# Side-chain changes in a nanobody against a Janthinobacterium β-barrel protein

The surface covered by the binder was a patch of strands and adjoining loops on an outer membrane β-barrel domain-containing protein from Janthinobacterium. The binder was a nanobody, numbered here sequentially along its chain, as is the target. Every structure and every statement about binding came from computation, and none from measurement.

Target sequence: MFPSFRFPAALLALATIAPLHATAAEPAPGPFYAGASYGFRASTGLDCIAGQSDCDKSSKRNGKAYLGYSFDALPFQGGVALPSIELVGYMGGEVKSGFDTDAGKRAGRGKFTGLGMQGVLGYQFDAFTLSGRAGAAYTQGKVDYLGGGSDKKSKIGLTYGLGAAYALNQNWSLHLDWDRVPVKYNSKQTTKVDMFSLGASYRF

Starting nanobody: QVQLQESGGGLVQAGGSLRLSCAASGNISSITYMGWYRQAPGKEREFVAGITRTATDYADSVKGRFTISRDNAKNTVYLQMNSLKPEDTAVYYCAAFDYYSRLFYWGQGTQVTVSS

Structure prediction before any mutation:
């Protein structure tokens, strides 16, 4: 009667591909990097129904993970411009809002996942990097309605974002990111989600 | 793991020339950017010139007077400073960027003094 709940950790596996132990002779890193971020806010831009008691149009349980390849650096104004390309996965947690349908706006709970690719351009001086990102993602939105029923739809759309990073050492960097991701929940409801995240990347 | 050694600083009269050198040693195979910076007394460190394999960049205040170049065989970057002015007086620092580690390395600096 005191059950232990075990939480599957499948979401975070990509974030921890780095070595578990420090070793004395780590090789110099290469052009590849991988990272993961906790999305502490994902704002959907949805509107609740008038009088909806459980209205919560943003999620605090989101994430992204990515694998990147860095191209050659270019000099710019005392720092370096850093082009790269990323394969990115998104997970957007539950929001409670109104969703447009053929039968009018209905209360429901929505979430999404996505997979995409983006070009990244960073500017680094010393340990600090500012970056912009743009690309496309295939997203899948899902909504479960109050009173029963559900919808699930996919969309390909434009993604973009901004970020700041701080290099901790030759391998690890910390990241603070904003990402805008298109999501379709049903045939009548599409929105752009703004995800704000904090995470880390590893360069190998 | 990358060490930078500046040389070539000194005292020169206005209108004169100096050539600064910065030699890189250690694990330098992935150094893709080297640059010169300067700091005058009581001022913030400022960019002077930078070079990669494919491009150069200069601060507006030194364009046409300073030239950055690189000798790949010696792993050395040069700053040719012509038409020197008293306001060019500063400690000049060399920096290098390691593309893979994303770390900047700094030299200890060399003093340049331009007298009027």
């Amino acid at each position: 009667m005191f059950p232990s709940f075990r939480f599957p950790a499948a979401l975070l596996a990509l974030a921890t591909i780095a070595p578990l132990h420090a070793t004395a002779a780590e090789p110099a890193p290469g052009p590849f990097y991988a990272g993961a971020s906790y999305g502490f806010r994902a704002s959907t831009g949805l509107d609740c129904i008038a009088g909806q008691s459980d209205c919560d149009k943003s999620s605090k349980r989101n994430g992204k993970a990515y694998l990147g390849y860095s191209f050659d650096a270019l000099p710019f104004q005392g720092g370096v411009a850093l082009p790269s390309i990323e394969l990115v996965g998104y997970m957007g947690g539950e929001v409670k809002s109104g969703f447009d349908t053929d039968a009018g706006k209905r209360a429901g709970r929505g979430k999404f996942t996505g997979l995409g690719m983006q070009g990244v351009l960073g500017y680094q001086f010393d340990a600090f990097t500012l970056s912009g990102r743009a690309g496309a993602a295939y997203t899948q939105g899902k909504v479960d309605y109050l009173g029963g029923g559900s919808d699930k739809k996919s969309k390909i759309g434009l993604t973009y974002g901004l970020g700041a990073a701080y290099a901790l050492n030759q391998n690890w960097s910390l990241h603070l990111d904003w990402d805008r991701v298109p999501v379709k929940y049903n045939s009548k409801q599409t929105t752009k989600v703004d995800m704000f995240s904090l995470g880390a990347s590893y360069r190998f | 793991q990358v060490q930078l050694q500046e040389s070539g600083g000194g005292l020169v009269q206005a209108g004169g020339s100096l050539r600064l050198s910065c030699a890189a040693s250690g694990n330098i195979s992935s150094i893709t950017y080297m640059g010169w910076y300067r700091q005058a007394p009581g001022k913030e460190r400022e960019f002077v010139a930078g070079i990669t394999r494919t491009a150069t960049d200069y601060a507006d205040s030194v364009k046409g007077r300073f030239t950055i170049s690189r000798d790949n065989a010696k792993n050395t970057v040069y700053l040719q400073m012509n038409s020197l002015k008293p306001e060019d007086t500063a400690v000049y620092y060399c920096a290098a960027f390691d593309y893979y580690s994303r770390l900047f390395y700094w030299g200890q600096g060399t003093q340049v003094t331009v007298s009027s």

In the starting model, the binder's CDR1, CDR2 and framework gathered around the target's D72–V80 stretch, while CDR3 reached across L82, Q124–D126, N169, Q170 and R203. Each step was made on the working design, the best so far, and compared with it.

## 1. Y33→H + D57→L + S101→H

Y33→H + D57→L + S101→H brought a large drop in predicted affinity. The binder's Y33 (CDR1) had packed against target P75 and V80, its D57 (CDR2) had hydrogen-bonded to the backbone of Q77, and its S101 (CDR3) had touched Q170. Histidine offers less hydrophobic surface than tyrosine, and a leucine side chain cannot hydrogen-bond. The variant could not be placed reliably on the target, so no single change could be blamed.

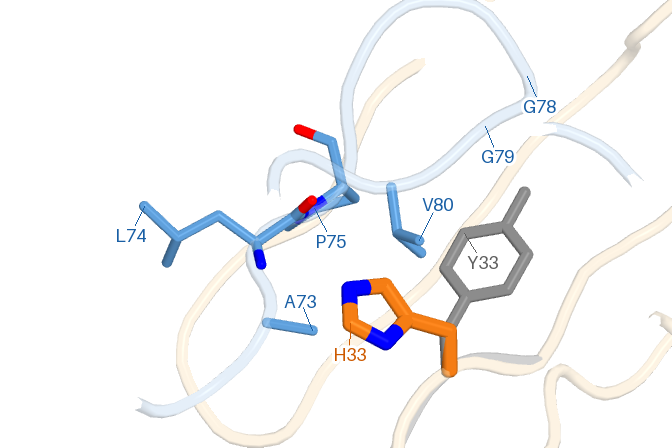
Y33→H, overlaid on the earlier pose near target L74, P75 and V80, with the old side chain gray, the new one orange and target residues blue. In every panel, a dashed line is a polar contact in that particular model; only those that persist from model to model count as bonds in the text.

## 2. T32→F + D57→W + L103→N

T32→F + D57→W + L103→N in the binder greatly weakened predicted binding. T32 (CDR1) had only grazed target A73, D57 had held the Q77 backbone, and L103 (CDR3) had rested on N169 and Q170. No dependable pose emerged. Two bulky rings may have crowded the target loop, or asparagine may have packed less well than leucine.

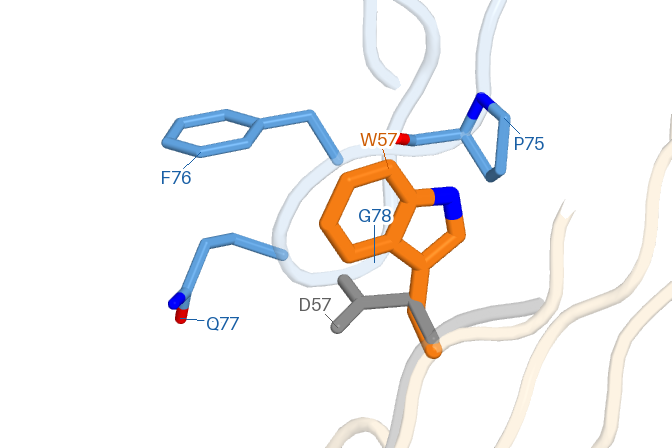
D57→W, overlaid on the earlier pose beside target P75, F76, Q77 and G78.

## 3. I28→T

Carrying I28→T, the modelled complex appeared about as stable as that of the working design. Neither isoleucine nor the more polar threonine at this CDR1 position made lasting contact with the target. The change was not retained.

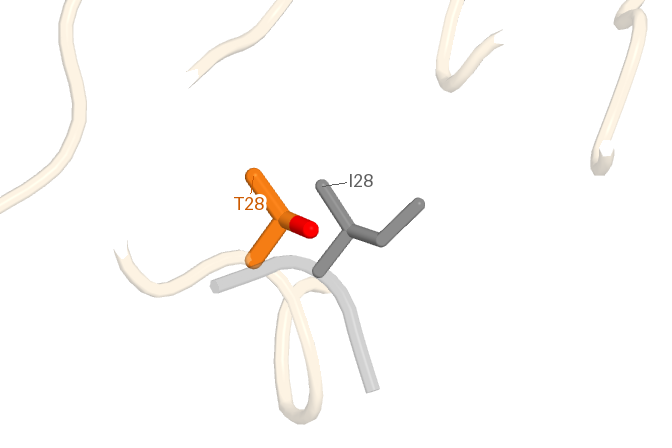
I28→T, with no target residue near enough to draw.

## 4. D57→S + Y100→G + L103→K

Predicted affinity fell with D57→S + Y100→G + L103→K. In CDR3, the binder's Y100 had lain against target P29, G30 and P31, with its backbone hydrogen-bonded to R203. Aromatic rings pack well on proline, whereas glycine removes the ring and loosens the loop. The contacts of D57 with Q77 and of L103 with N169 and Q170 were also at stake, and the uncertain pose left the cause unresolved.

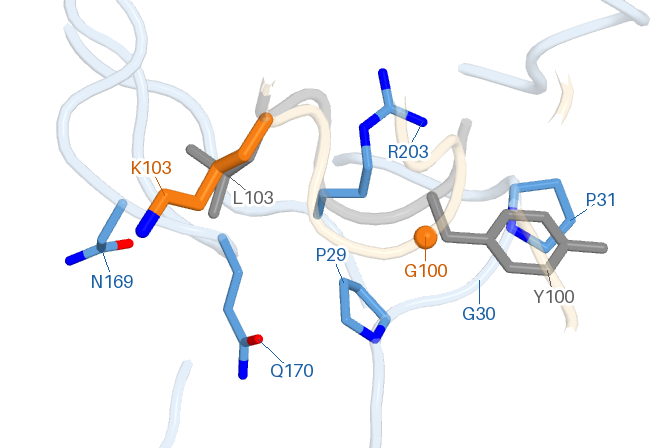
Y100→G and L103→K, overlaid on the earlier pose near target P29–P31, N169, Q170 and R203.

## 5. T32→S

T32→S left predicted binding essentially as it was. Serine, which lacks threonine's methyl group, brushed target A73 just as lightly. Elsewhere, the hydrogen bond from the binder's Y100 backbone to target R203 disappeared without evident cost. The working design kept T32.

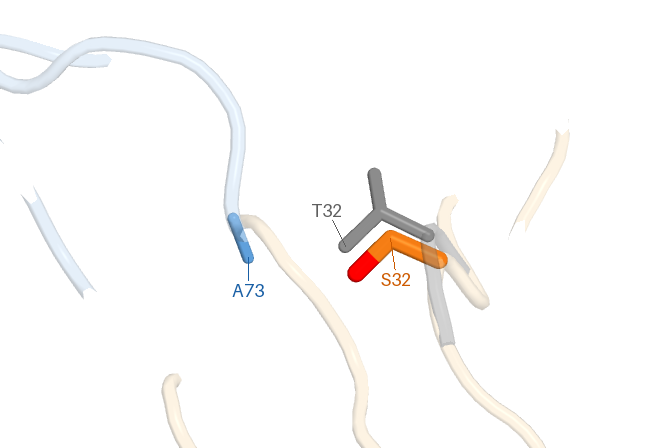
T32→S beside target A73.

## 6. A55→G + R102→Y + L103→K

With A55→G + R102→Y + L103→K, the complex was predicted to be far less stable. The binder's A55 (CDR2) had packed on target P75. Its R102 (CDR3) had hydrogen-bonded to S70, lain along L82 and R203, and bonded through its backbone to Q124. No trustworthy pose remained. A rigid tyrosine may have been unable to reproduce that arrangement, although the lost methyl at 55 and the new charge at 103 could also have contributed.

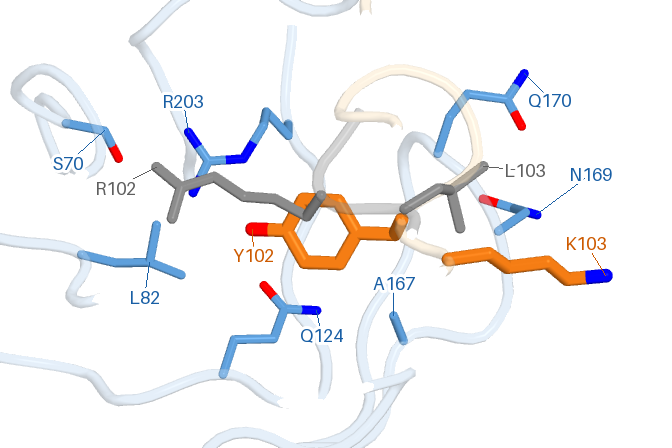
R102→Y and L103→K near target S70, L82, Q124, N169, Q170 and R203.

## 7. D57→M + Y99→T + F104→K

D57→M + Y99→T + F104→K lowered predicted affinity. In CDR3, the binder's Y99 had hydrogen-bonded to the backbone of target S70 and F71 and packed along S70–D72, while F104 had covered V80, Q124, F125 and D126. Lysine seemed a poor match for that partly hydrophobic patch, and methionine was ill suited to replace the D57 bond to Q77. Without a reliable pose, these explanations stayed tentative.

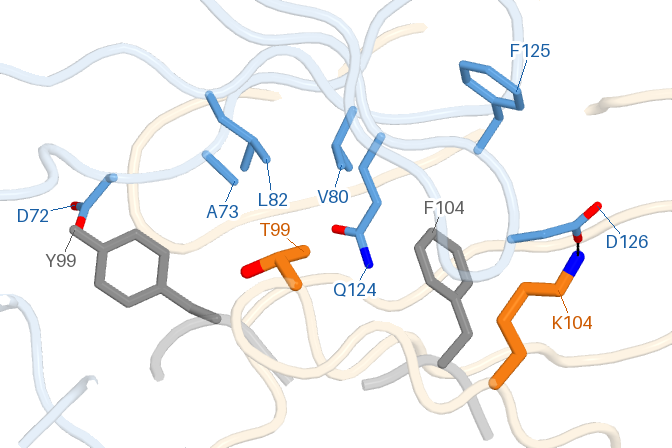
Y99→T and F104→K near target D72, A73, V80, L82 and Q124–D126.

## 8. R102→G

R102→G alone weakened predicted binding, and the model no longer settled on a pose. Arginine had sat near the like charge of target R203, but any relief of repulsion was evidently insufficient. The side chain's bond to S70 and its packing on L82 probably mattered more, and glycine may also have made CDR3 too flexible.

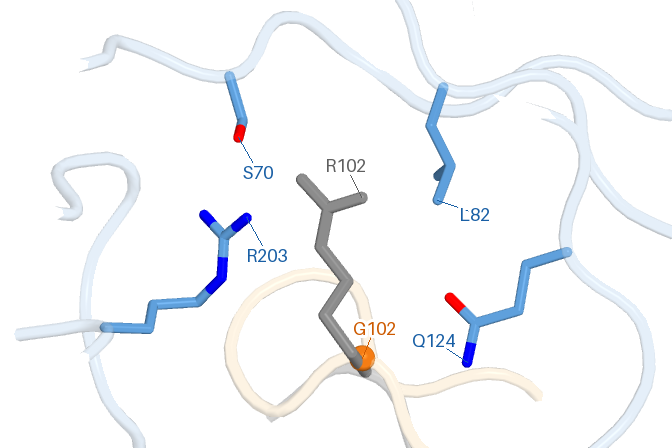
R102→G among target S70, L82, Q124 and R203.

## 9. D57→N + L103→Y + F104→I

Carrying D57→N + L103→Y + F104→I, the complex appeared much less stable in the model, and its geometry was uncertain. Asparagine removed the charge from the side chain facing the target's Q77 backbone. Tyrosine added bulk against N169 and Q170, and isoleucine withdrew the flat ring from V80 and F125. Preserving broad polarity or hydrophobicity was apparently not enough for this combination.

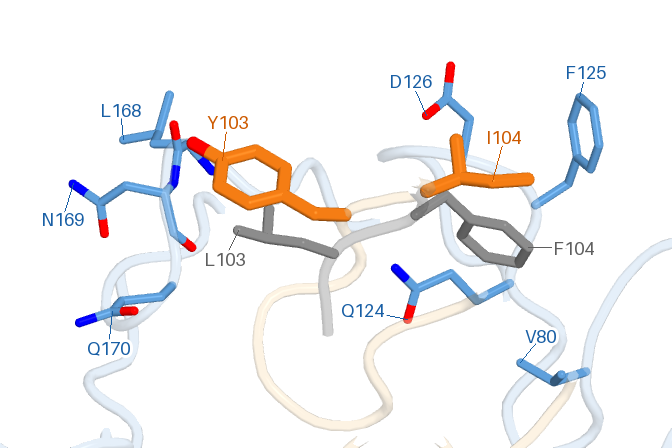
L103→Y and F104→I, overlaid on the earlier pose near target V80, Q124–D126, N169 and Q170.

## 10. S29→D

Predicted affinity was about level after S29→D. This CDR1 position of the binder had no steady partner on the target before or after, so the added charge had little to act on. The change was set aside.

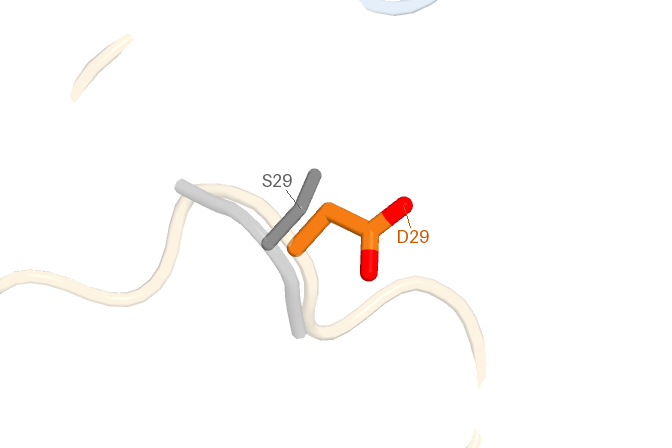
S29→D, with no target residue within drawing range.

## 11. R53→H

R53→H in the binder made little difference to predicted binding. R53 (CDR2) had formed a salt bridge with target D72, whereas the shorter, largely neutral histidine made no persistent contact. The bridge therefore seemed to add little, perhaps because water competes well for exposed charges. R53 stayed in the working design.

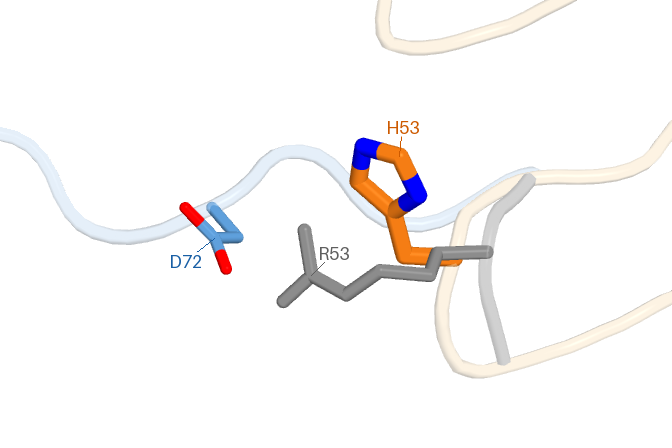
R53→H near target D72.

## 12. I28→T + S30→G + Y99→L

With I28→T + S30→G + Y99→L, the complex was predicted to be far more stable, and this variant became the working design. Binder positions 28 and 30 in CDR1 had no steady target contact in either form. Leucine at 99 gave up tyrosine's hydrogen bonds to the target's S70 and F71 backbone and only skimmed F71, D72, A73 and L82.

The contacts did not explain the gain. A smaller residue at 99 may have let CDR3 seat better, or glycine may have eased the CDR1 conformation. I28→T had been neutral alone in step 3, but neither of the other changes was isolated.

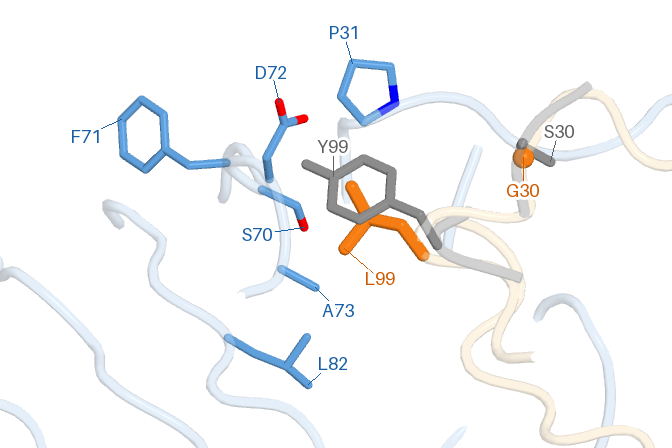
Y99→L and S30→G, with target P31, S70–A73 and L82.

## 13. R102→Q

R102→Q reduced predicted affinity relative to the new working design. Glutamine kept the backbone hydrogen bond to target Q124 and still touched R203, but lost the bond to S70 and the packing on L82 and Q124. Together with step 8, this suggested that the site favored arginine's long reach and hydrogen-bonding tip, so R102 remained.

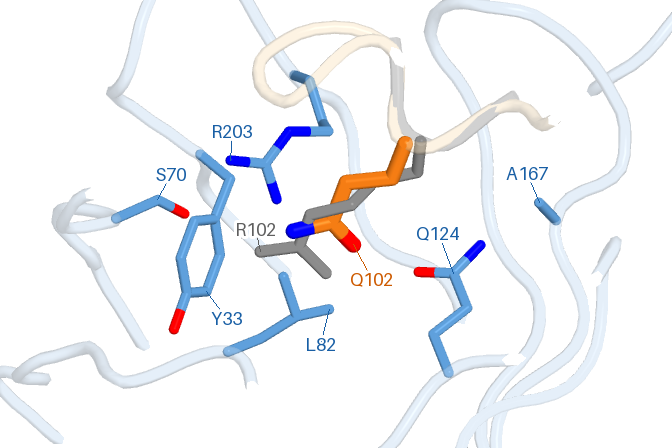
R102→Q among target S70, L82, Q124 and R203.

## 14. Y58→Q

Y58→Q left predicted binding roughly unchanged. Although next to D57 in the binder's CDR2, this position engaged the target steadily as neither tyrosine nor glutamine. The change was not adopted.

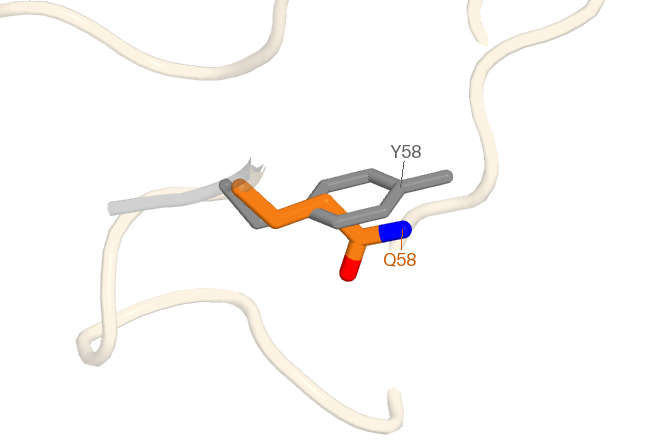
Y58→Q, with no target residue close enough to show.

## 15. T32→S

Carrying T32→S, the modelled complex appeared more stable than that of the working design, and the change was kept. Serine again just brushed target A73, as threonine had, so direct contact did not account for the gain. The same change had been neutral in step 5, suggesting that its effect depended on the changes introduced in step 12.

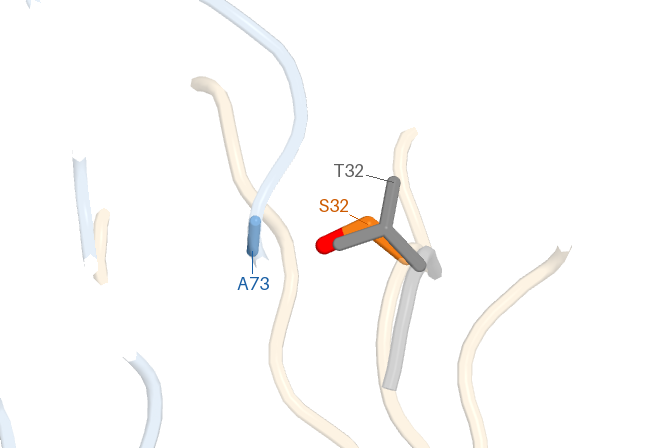
T32→S next to target A73.

## The resulting design

The best design overall carried I28→T + S30→G + T32→S + Y99→L. It had a confidently modelled interface and was predicted to bind far better than the starting nanobody.

Final nanobody: QVQLQESGGGLVQAGGSLRLSCAASGNTSGISYMGWYRQAPGKEREFVAGITRTATDYADSVKGRFTISRDNAKNTVYLQMNSLKPEDTAVYYCAAFDLYSRLFYWGQGTQVTVSS

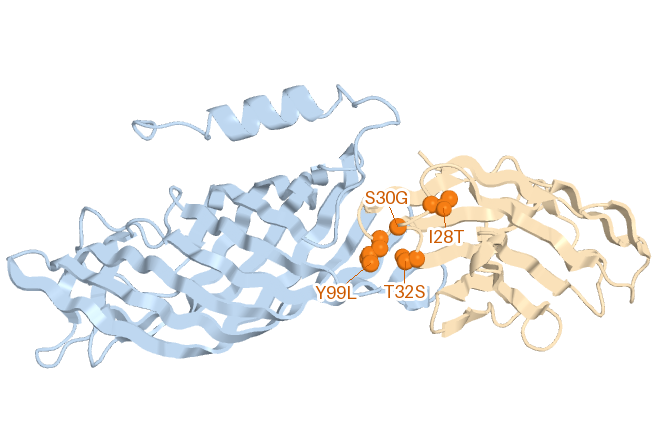
The whole final complex, with the target pale blue, the binder pale orange and side chains that differ from the start as orange spheres.

## What the predictions favored on this target

The predictions favored hydrophobic and aromatic packing around a few hydrogen bonds. The binder's Y33, T52 and A55 surrounded target P75, while framework Y37, F47 and W106 covered Q77, G78 and F125. In CDR3, F97 and F104 lay over V80 and Q124, Y100 met P29–P31, and L103 rested on N169 and Q170.

The clearest side-chain preference was arginine at binder position 102, reaching target S70 across L82; both glycine and glutamine lowered predicted binding. Every variant that replaced D57 or L103 also fared worse, though always alongside other changes. Keeping aspartate against the Q77 backbone and leucine at 103 was thus the cautious choice, as was avoiding the loss of rings at 33, 100 and 104.

Binder positions 28, 29, 53 and 58 tolerated the substitutions tried. The predicted gains came with smaller side chains at the margin of the interface, T28, G30 and L99 as a group and then S32, with the central packing left intact.